# Side-chain swaps in a nanobody modelled against a Microgenomates antitoxin

The target was an antitoxin from the Microgenomates group.

Target sequence, possibly a single domain: MFNFPKTTTVREIQRNYKKIFEEVKRTKEPIVVMKNNKPDIAIVDIKKLEELEAIASANQGFLEYLQGKAKSYKSLAHIK

Starting nanobody, numbered sequentially along the chain: QVQLQESGGGLVQAGGSLRLSCAAAGRSIFGYWIGWFRQAPGKEREFVGTMLALINFTYYADSVKGRFIISRDNAKNTVYLQMNSLKPEDTAVYYCAAARRFSDDDDDYAYWGQGTQVTVSS

Folding the sequences together gives this model.
């Protein structure tokens, strides 16, 4: 998968934050603000953030479903 | 409380490739930075790279940049380490680990797998 540049710096924000915000909104890809060459802050479009939260909830729900299915199977085995 | 298990280690010739898996159970990987560390015999454990799984953001140690790729499979709750252009100095036990914040320091990772051996022969 080809990734668009996903990082920026405080200096770049100070120079042209409008371009950075427009890019985040247009691409729906988060941009990570680097400080001292390490990730510090993420700039995320609000609609994308809502989507990411929904994805995380679905993933966790699926894991819990599998865990509940295993418990039900063990319960049936115990009855026998 | 996330449980981690590495797999995919083995013997490979220099210049070759290998993909490691870090399967997570108990909790979604989306709550964590999933990091890869390695430890060669007689050396300290060293940071390889880490991923914030929720936004698919990756960060690598300089020694592996351009050769190693961290990726994820949401449906399998699994993070991968694709290792390309392998060198004998990449020989180590590889561990995956989970932290709640960005770090390249193994002390900040609370949950660890048991490790998988990677051996790169010349």
């Amino acid at each position: 998968m080809f990734n668009f540049p996903k990082t920026t710096t405080v200096r770049e924000i100070q120079r042209n934050y409008k371009k950075i915000f427009e890019e985040v909104k247009r691409t729906k890809e988060p941009i990570v603000v680097m400080k001292n060459n390490k990730p510090d802050i993420a700039i995320v479009d609000i609609k994308k953030l809502e989507e990411l939260e929904a994805i995380a909830s679905a993933n966790q729900g699926f894991l819990e479903y599998l865990q509940g299915k295993a418990k039900s199977y063990k319960s049936l085995a115990h009855i026998k | 409380q996330v449980q981690l298990q590495e797999s995919g280690g083995g013997l490979v010739q220099a210049g070759g490739s290998l993909r490691l898996s870090c399967a997570a159970a108990g909790r979604s990987i989306f709550g964590y930075w999933i990091g890869w560390f390695r430890q060669a015999p007689g050396k300290e454990r060293e940071f390889v790279g880490t991923m914030l799984a929720l936004i698919n953001f990756t960060y690598y140690a300089d020694s592996v940049k351009g050769r190693f790729i961290i990726s994820r499979d949401n449906a399998k709750n699994t993070v991968y380490l694709q290792m390309n252009s392998l060198k004998p100095e990449d020989t180590a036990v590889y561990y995956c680990a989970a932290a709640r914040r960005f770090s390249d320091d193994d002390d900040d990772y609370a949950y660890w797998g048991q490790g998988t051996q990677v051996t790169v022969s010349s």

All structures and binding outcomes here were computed, and none was measured in an assay.

## The CDR2 and CDR3 loops

The first candidate combined L54I and F57L in the binder's CDR2, where L54 had rested on target L52 and F57 on target V32 and P39. With these swaps, the complex was predicted to form far less readily. No reliable pose emerged. Branching near the backbone at 54 or loss of the ring at 57 may have spoiled the fit, and the starting design remained the current lead.

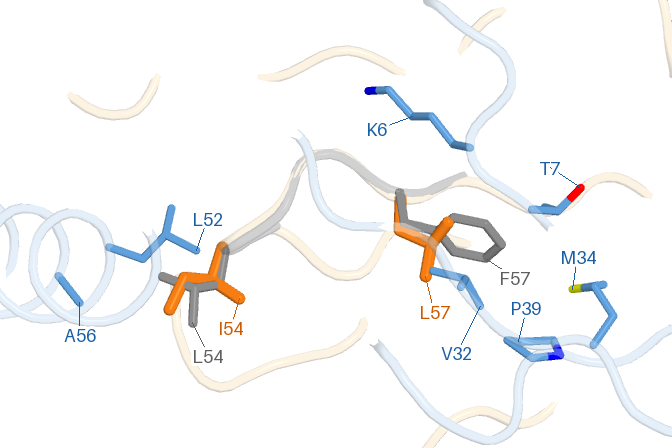
L54I and F57L are overlaid on the earlier pose near target V32, P39 and L52, with old side chains gray, new ones orange and target residues blue. Each close-up shows one of several predicted models, with close polar atoms joined by dashes; only those that persist from model to model count as bonds in the text.

A99I enlarged a CDR3 alanine that had no steady contact with the target. The binder was then expected to bind far less readily. It could not be placed with confidence, a result the contacts did not explain.

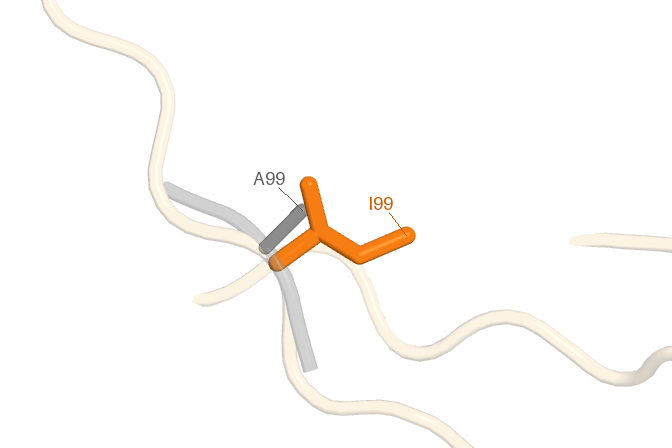
A99I is overlaid on the earlier pose, with no target residue close enough to draw.

The next candidate paired R27K in CDR1 with F102Y in CDR3. Binder R27 had grazed target Q60 and L63, while F102 lay against target K38 and P39. Compared with the current lead, the pair was predicted to reduce affinity. The pose was uncertain, and although the added hydroxyl might have suited that patch poorly, its effect could not be separated from that of R27K.

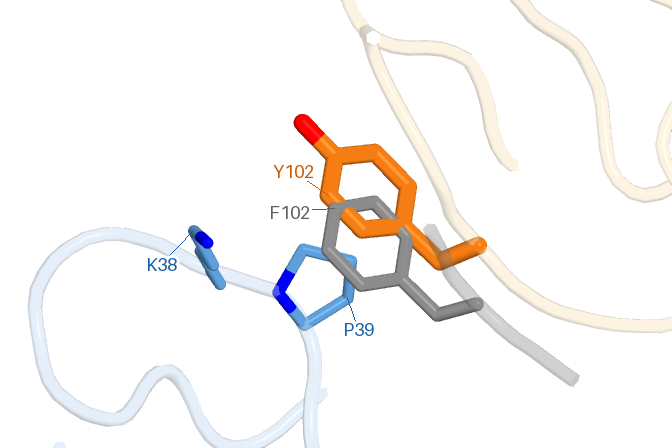
F102Y is shown with target K38 and P39.

A53V altered a CDR2 residue with no consistent target contact. The modelled complex formed about as readily as before. The valine also stayed clear of the target, which probably explained the neutral result, and the current lead was unchanged.

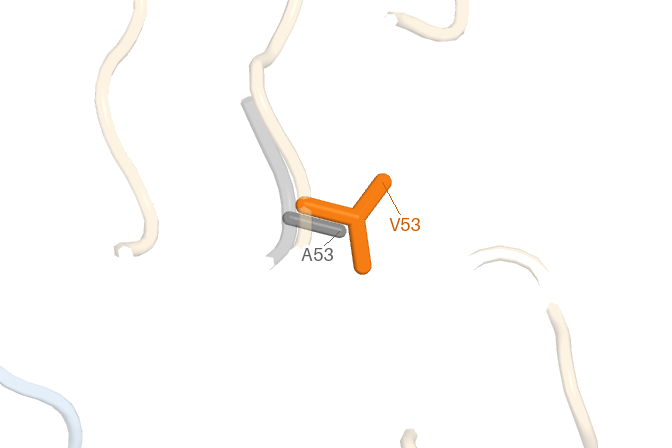
A53V is shown, with no target residue close enough to draw.

A53V was then combined with L54M, at the position that touched target L52. This binder was predicted to bind more readily and became the current lead, carrying both swaps forward. M54 kept the L52 contact, binder F30 shifted from target N59 toward L52, and binder S28 settled against N59. Since A53V alone had been neutral, the flexible methionine was the likelier cause, although the swaps may have cooperated.

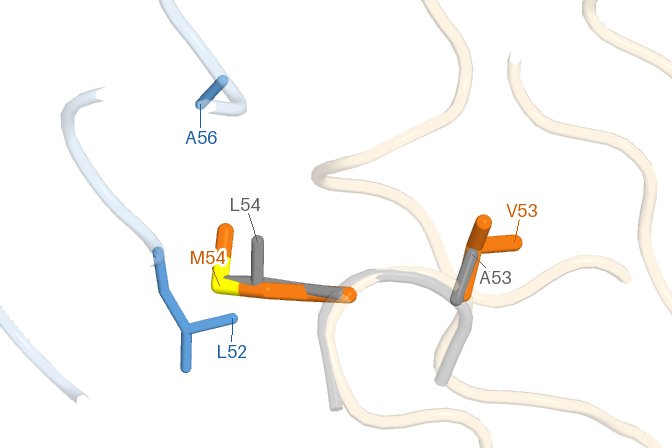
L54M and A53V are shown with target L52 and A56.

## Hydrophobic contacts on the target's strands and helix

W33F shrank the CDR1 tryptophan that lay on target P39. Relative to the current lead, it was predicted to reduce affinity sharply. No dependable pose remained. Proline packs well against aromatic faces, and the smaller ring may have covered P39 less well or given the binder's loops less support.

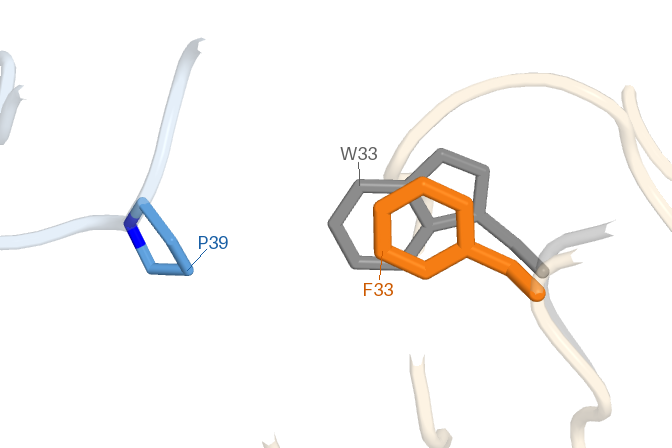
W33F is shown with target P39.

I55F put a ring in place of the CDR2 isoleucine that contacted target P30. With this swap, the complex was expected to form less readily. The phenylalanine reached target A42, V44 and L52 as well as P30, so touching more of the target was not enough. Its rigid bulk may have fitted this hydrophobic patch awkwardly.

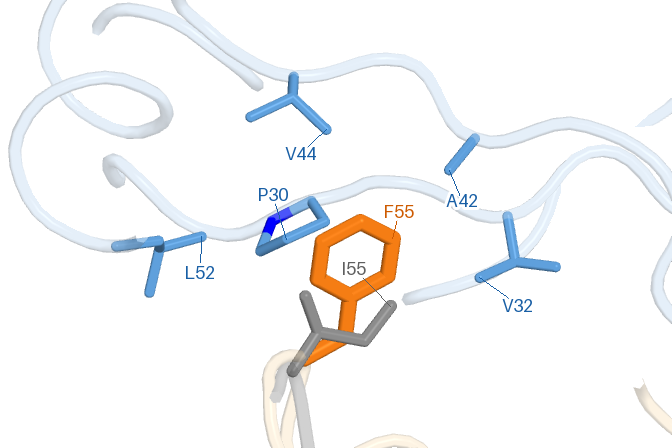
I55F is shown with target P30, V32, A42, V44 and L52.

F30A removed the CDR1 ring that sat on helical target residues L52, I55 and A56. The binder was then predicted to bind far less readily. Alanine only brushed A56, which suggested that covering this nonpolar face of the helix mattered greatly.

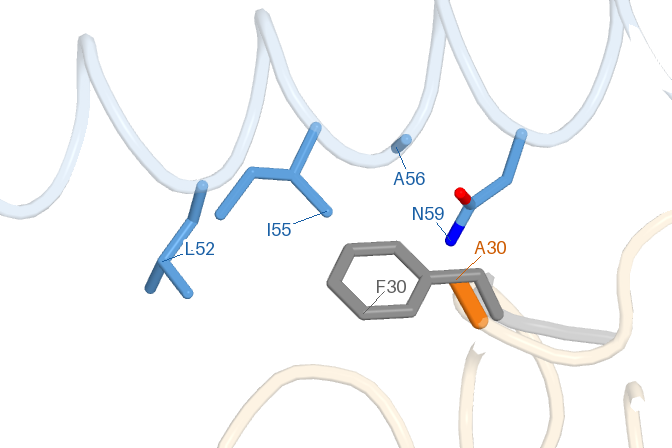
F30A is shown with target L52, I55, A56 and N59.

F30L replaced the same ring with a branched aliphatic chain. Compared with the current lead, it was predicted to reduce affinity, though less severely than alanine. Leucine contacted target I55, A56 and N59 but lost L52, while binder framework residue S71 met target F2. The leucine apparently supplied only part of the ring's hydrophobic coverage.

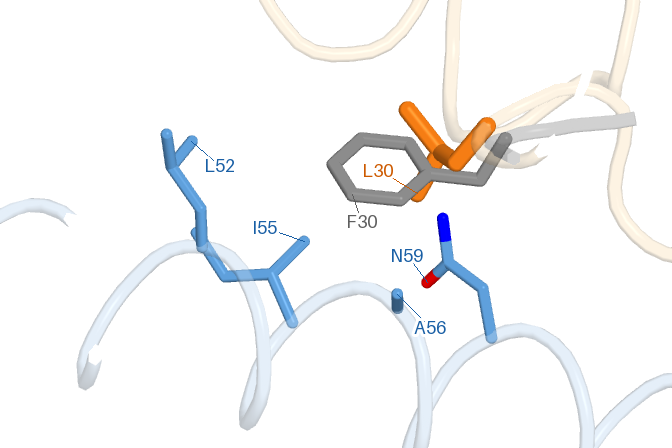
F30L is shown with target L52, I55, A56 and N59.

F102I exchanged the CDR3 ring on target K38 and P39 for isoleucine. The modelled complex formed far less readily, and its pose was unreliable. Hydrophobicity alone seemed insufficient here, perhaps because a flat ring lies better along proline and the carbon chain of lysine.

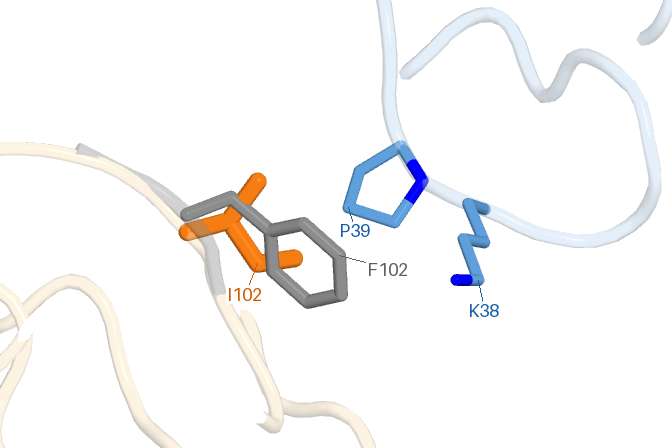
F102I is overlaid on the earlier pose beside target K38 and P39.

Another candidate carried R27V, S28N, F30W and Y59H. Binder R27 had skimmed target Q60 and L63, and S28 had touched N59 and Q60, with a backbone hydrogen bond to the latter. Binder F30 had covered target L52, I55 and A56, and Y59 in CDR2 had lain on K38 and P39. This binder was expected to bind far less readily. No convincing pose was found, and with both the helix and strand contacts altered, no single swap could be blamed.

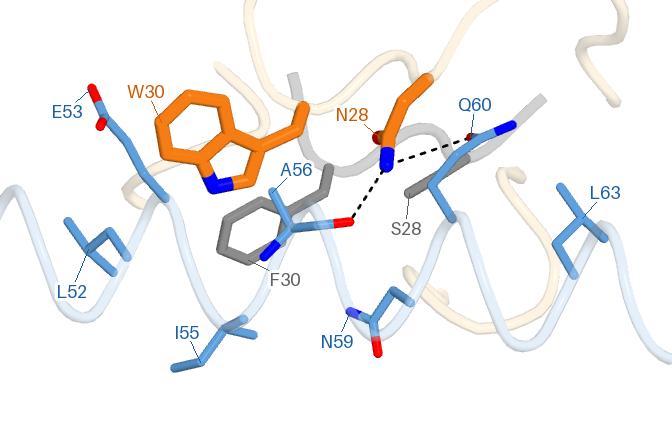
F30W and S28N are shown with target L52, I55, A56, N59, Q60 and L63.

Y59N alone replaced the binder tyrosine on target K38 and P39 with a small polar residue. It was predicted to reduce affinity greatly relative to the current lead. The pose became uncertain, probably because asparagine lacked the reach and nonpolar surface of the ring.

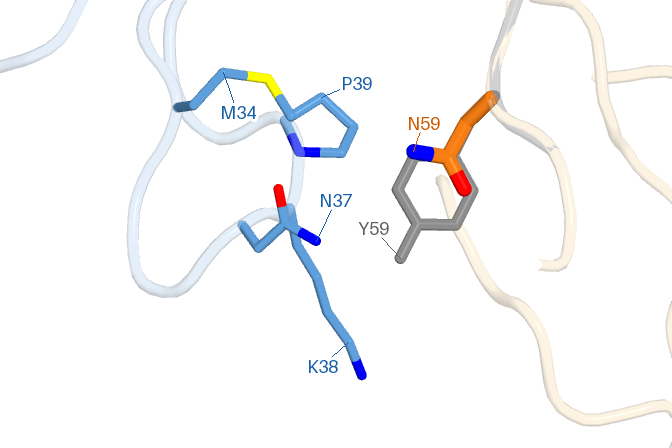
Y59N is overlaid on the earlier pose beside target M34, N37, K38 and P39.

## The target's N-terminal loop and neighbouring contacts

T58P changed a CDR2 threonine that made no lasting target contact. With this swap, the complex was predicted to form more readily, and the candidate became the current lead. Binder P58 and N56 both rested on target F4, and binder F57 gained target T7. Proline probably offered F4 a compact nonpolar partner and may also have stiffened CDR2 in a useful shape.

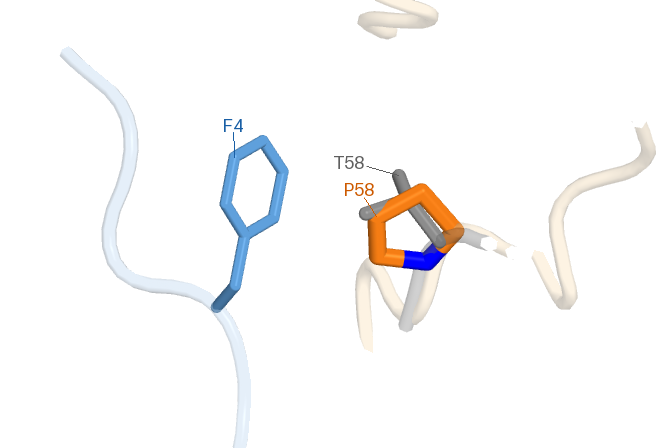
T58P is shown with target F4.

S28T was next paired with A99I. Binder S28 had contacted target N59 and made a backbone hydrogen bond to Q60, whereas A99 had no steady partner. The binder was then expected to bind far less readily. It had no trustworthy pose, as with A99I alone, so the effect of the threonine could not be judged.

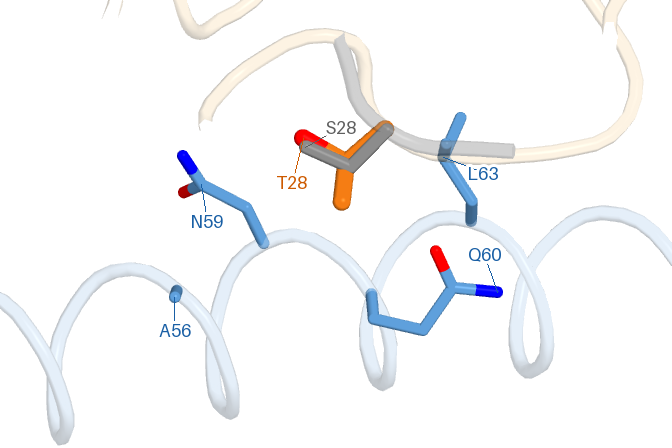
S28T is overlaid on the earlier pose beside target A56, N59, Q60 and L63.

M51F and P58V changed two CDR2 residues at target F4, which M51 had grazed and P58 had lain against. Compared with the current lead, they were predicted to reduce affinity markedly. V58 still touched F4, but F51 had no steady contact. Binder N56 moved from target F4 to F2, and binder F57 lost target T7. Either the added bulk or the loss of proline's rigidity may have rearranged this region.

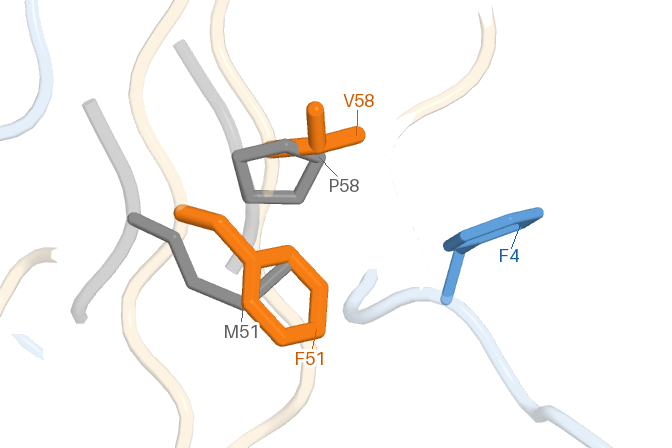
P58V and M51F are shown with target F4.

## The Q60 region of the helix and the K38 strand

The next candidate combined G26Y, W33L, I55M and Y59W. Binder G26 had skimmed target Q60 and Q67, W33 had covered P39, and binder I55 had touched P5 and P30. Binder Y59 had lain across target M34, K38 and P39, hydrogen bonding to the N37 backbone. The modelled complex formed far less readily.

Y26 reached target Q67, and M55 traded target P5 for A42. L33 lost P39, while W59 covered the same patch as the tyrosine without its hydrogen bond. The loss at 33 echoed W33F as a plausible cause, but this candidate did not isolate it.

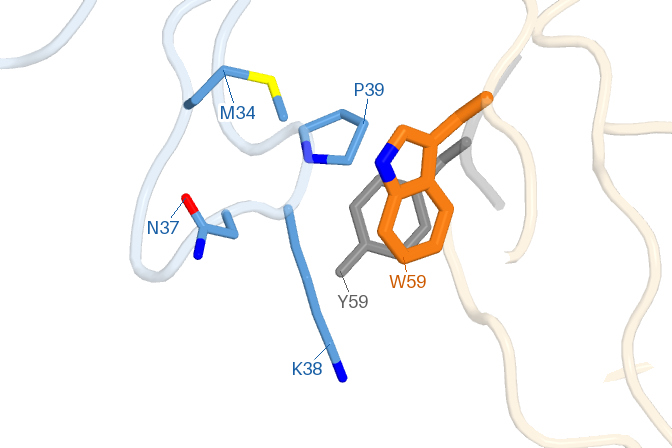
Y59W is shown with target M34, N37, K38 and P39.

R27H, S28T, A99I and A110D were then introduced together. Binder R27 had lightly touched target Q60 and L63, and S28 had contacted N59 and bonded to Q60 through the backbone. Neither CDR3 alanine had a steady target contact. This binder was predicted to bind more readily and became the current lead, with all of these swaps retained.

H27 and T28 both lay against target Q60, and T28 preserved the N59 contact and the backbone bond. I99 and D110 made no steady contact. Because S28T with A99I had fared badly on the same background, R27H, A110D or both evidently changed the outcome. Closer packing around Q60 may have helped, but the contacts did not explain why I99 was now tolerated.

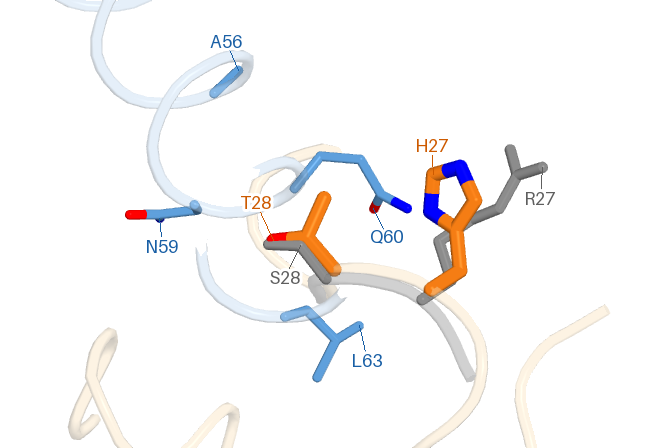
S28T and R27H are shown with target A56, N59, Q60 and L63.

Y59A and F102S removed two binder rings from target K38 and P39, with Y59 having also contacted M34 and the N37 backbone. Relative to the current lead, the pair was predicted to reduce affinity greatly. No reliable pose remained. The small side chains presumably left the strand uncovered, in line with the separate swaps Y59N and F102I.

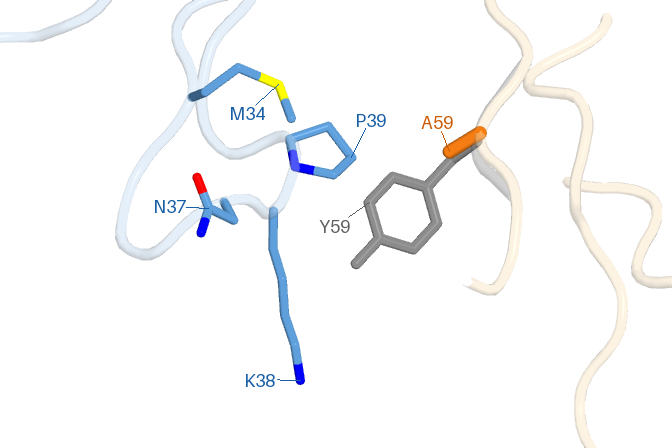
Y59A is overlaid on the earlier pose beside target M34, N37, K38 and P39.

F30Y added a hydroxyl to the binder ring on target L52, I55 and A56, while D104Q neutralized the CDR3 aspartate that formed a salt bridge with target K38. With both swaps, the complex was expected to form less readily. Y30 kept the helix contacts, and Q104 made a hydrogen bond to K38 in place of the salt bridge. Either the lost charge pairing or a hydroxyl beside nonpolar residues could have been responsible.

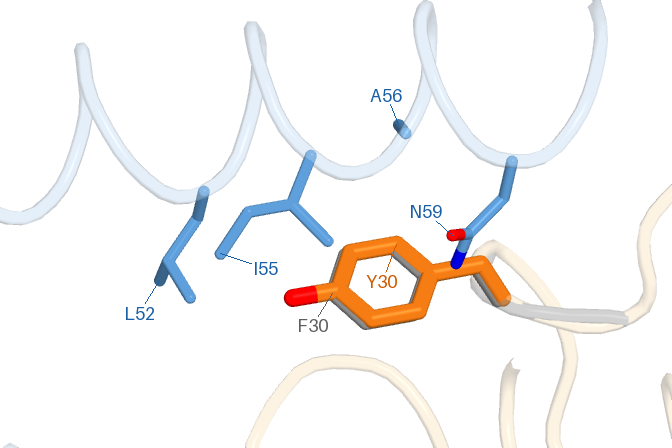
F30Y is shown with target L52, I55, A56 and N59.

## The resulting interface

The best design carried R27H, S28T, A53V, L54M, T58P, A99I and A110D. It was predicted to bind far better than the starting nanobody, although confidence in its modelled interface was only moderate.

Best design: QVQLQESGGGLVQAGGSLRLSCAAAGHTIFGYWIGWFRQAPGKEREFVGTMLVMINFPYYADSVKGRFIISRDNAKNTVYLQMNSLKPEDTAVYYCAAIRRFSDDDDDYDYWGQGTQVTVSS

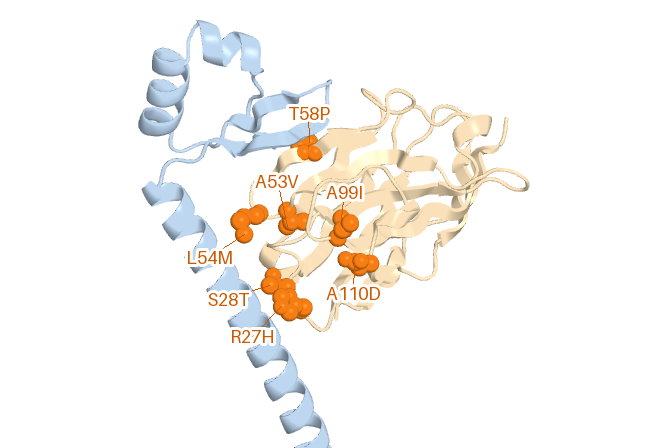
The whole final complex is shown with the target pale blue, the binder pale orange and side chains that differ from the start as orange spheres.

On the target's K38 and P39 strand, the predictions favored aromatic cover from binder W33, Y59 and F102, with Y59 also bonding to the N37 backbone. Replacing any of these alone with a smaller side chain was costly. Binder F57 on target V32 and P39, and the acidic D104 opposite K38, also appeared worth keeping, though neither was changed in isolation.

On the helix, the predictions favored phenylalanine at binder position 30 against target L52, I55 and A56, with methionine at 54 beside L52. Binder H27 and T28 suited the Q60 region, but were supported only in combination with I99 and D110. On the target's loops, the preference was for proline at binder position 58 against F4, and isoleucine over phenylalanine at 55 against P30.

The changes to avoid, according to the predictions, were shrinking the aromatic contacts, placing a bulky ring at binder position 55, and introducing A99I without its accompanying swaps.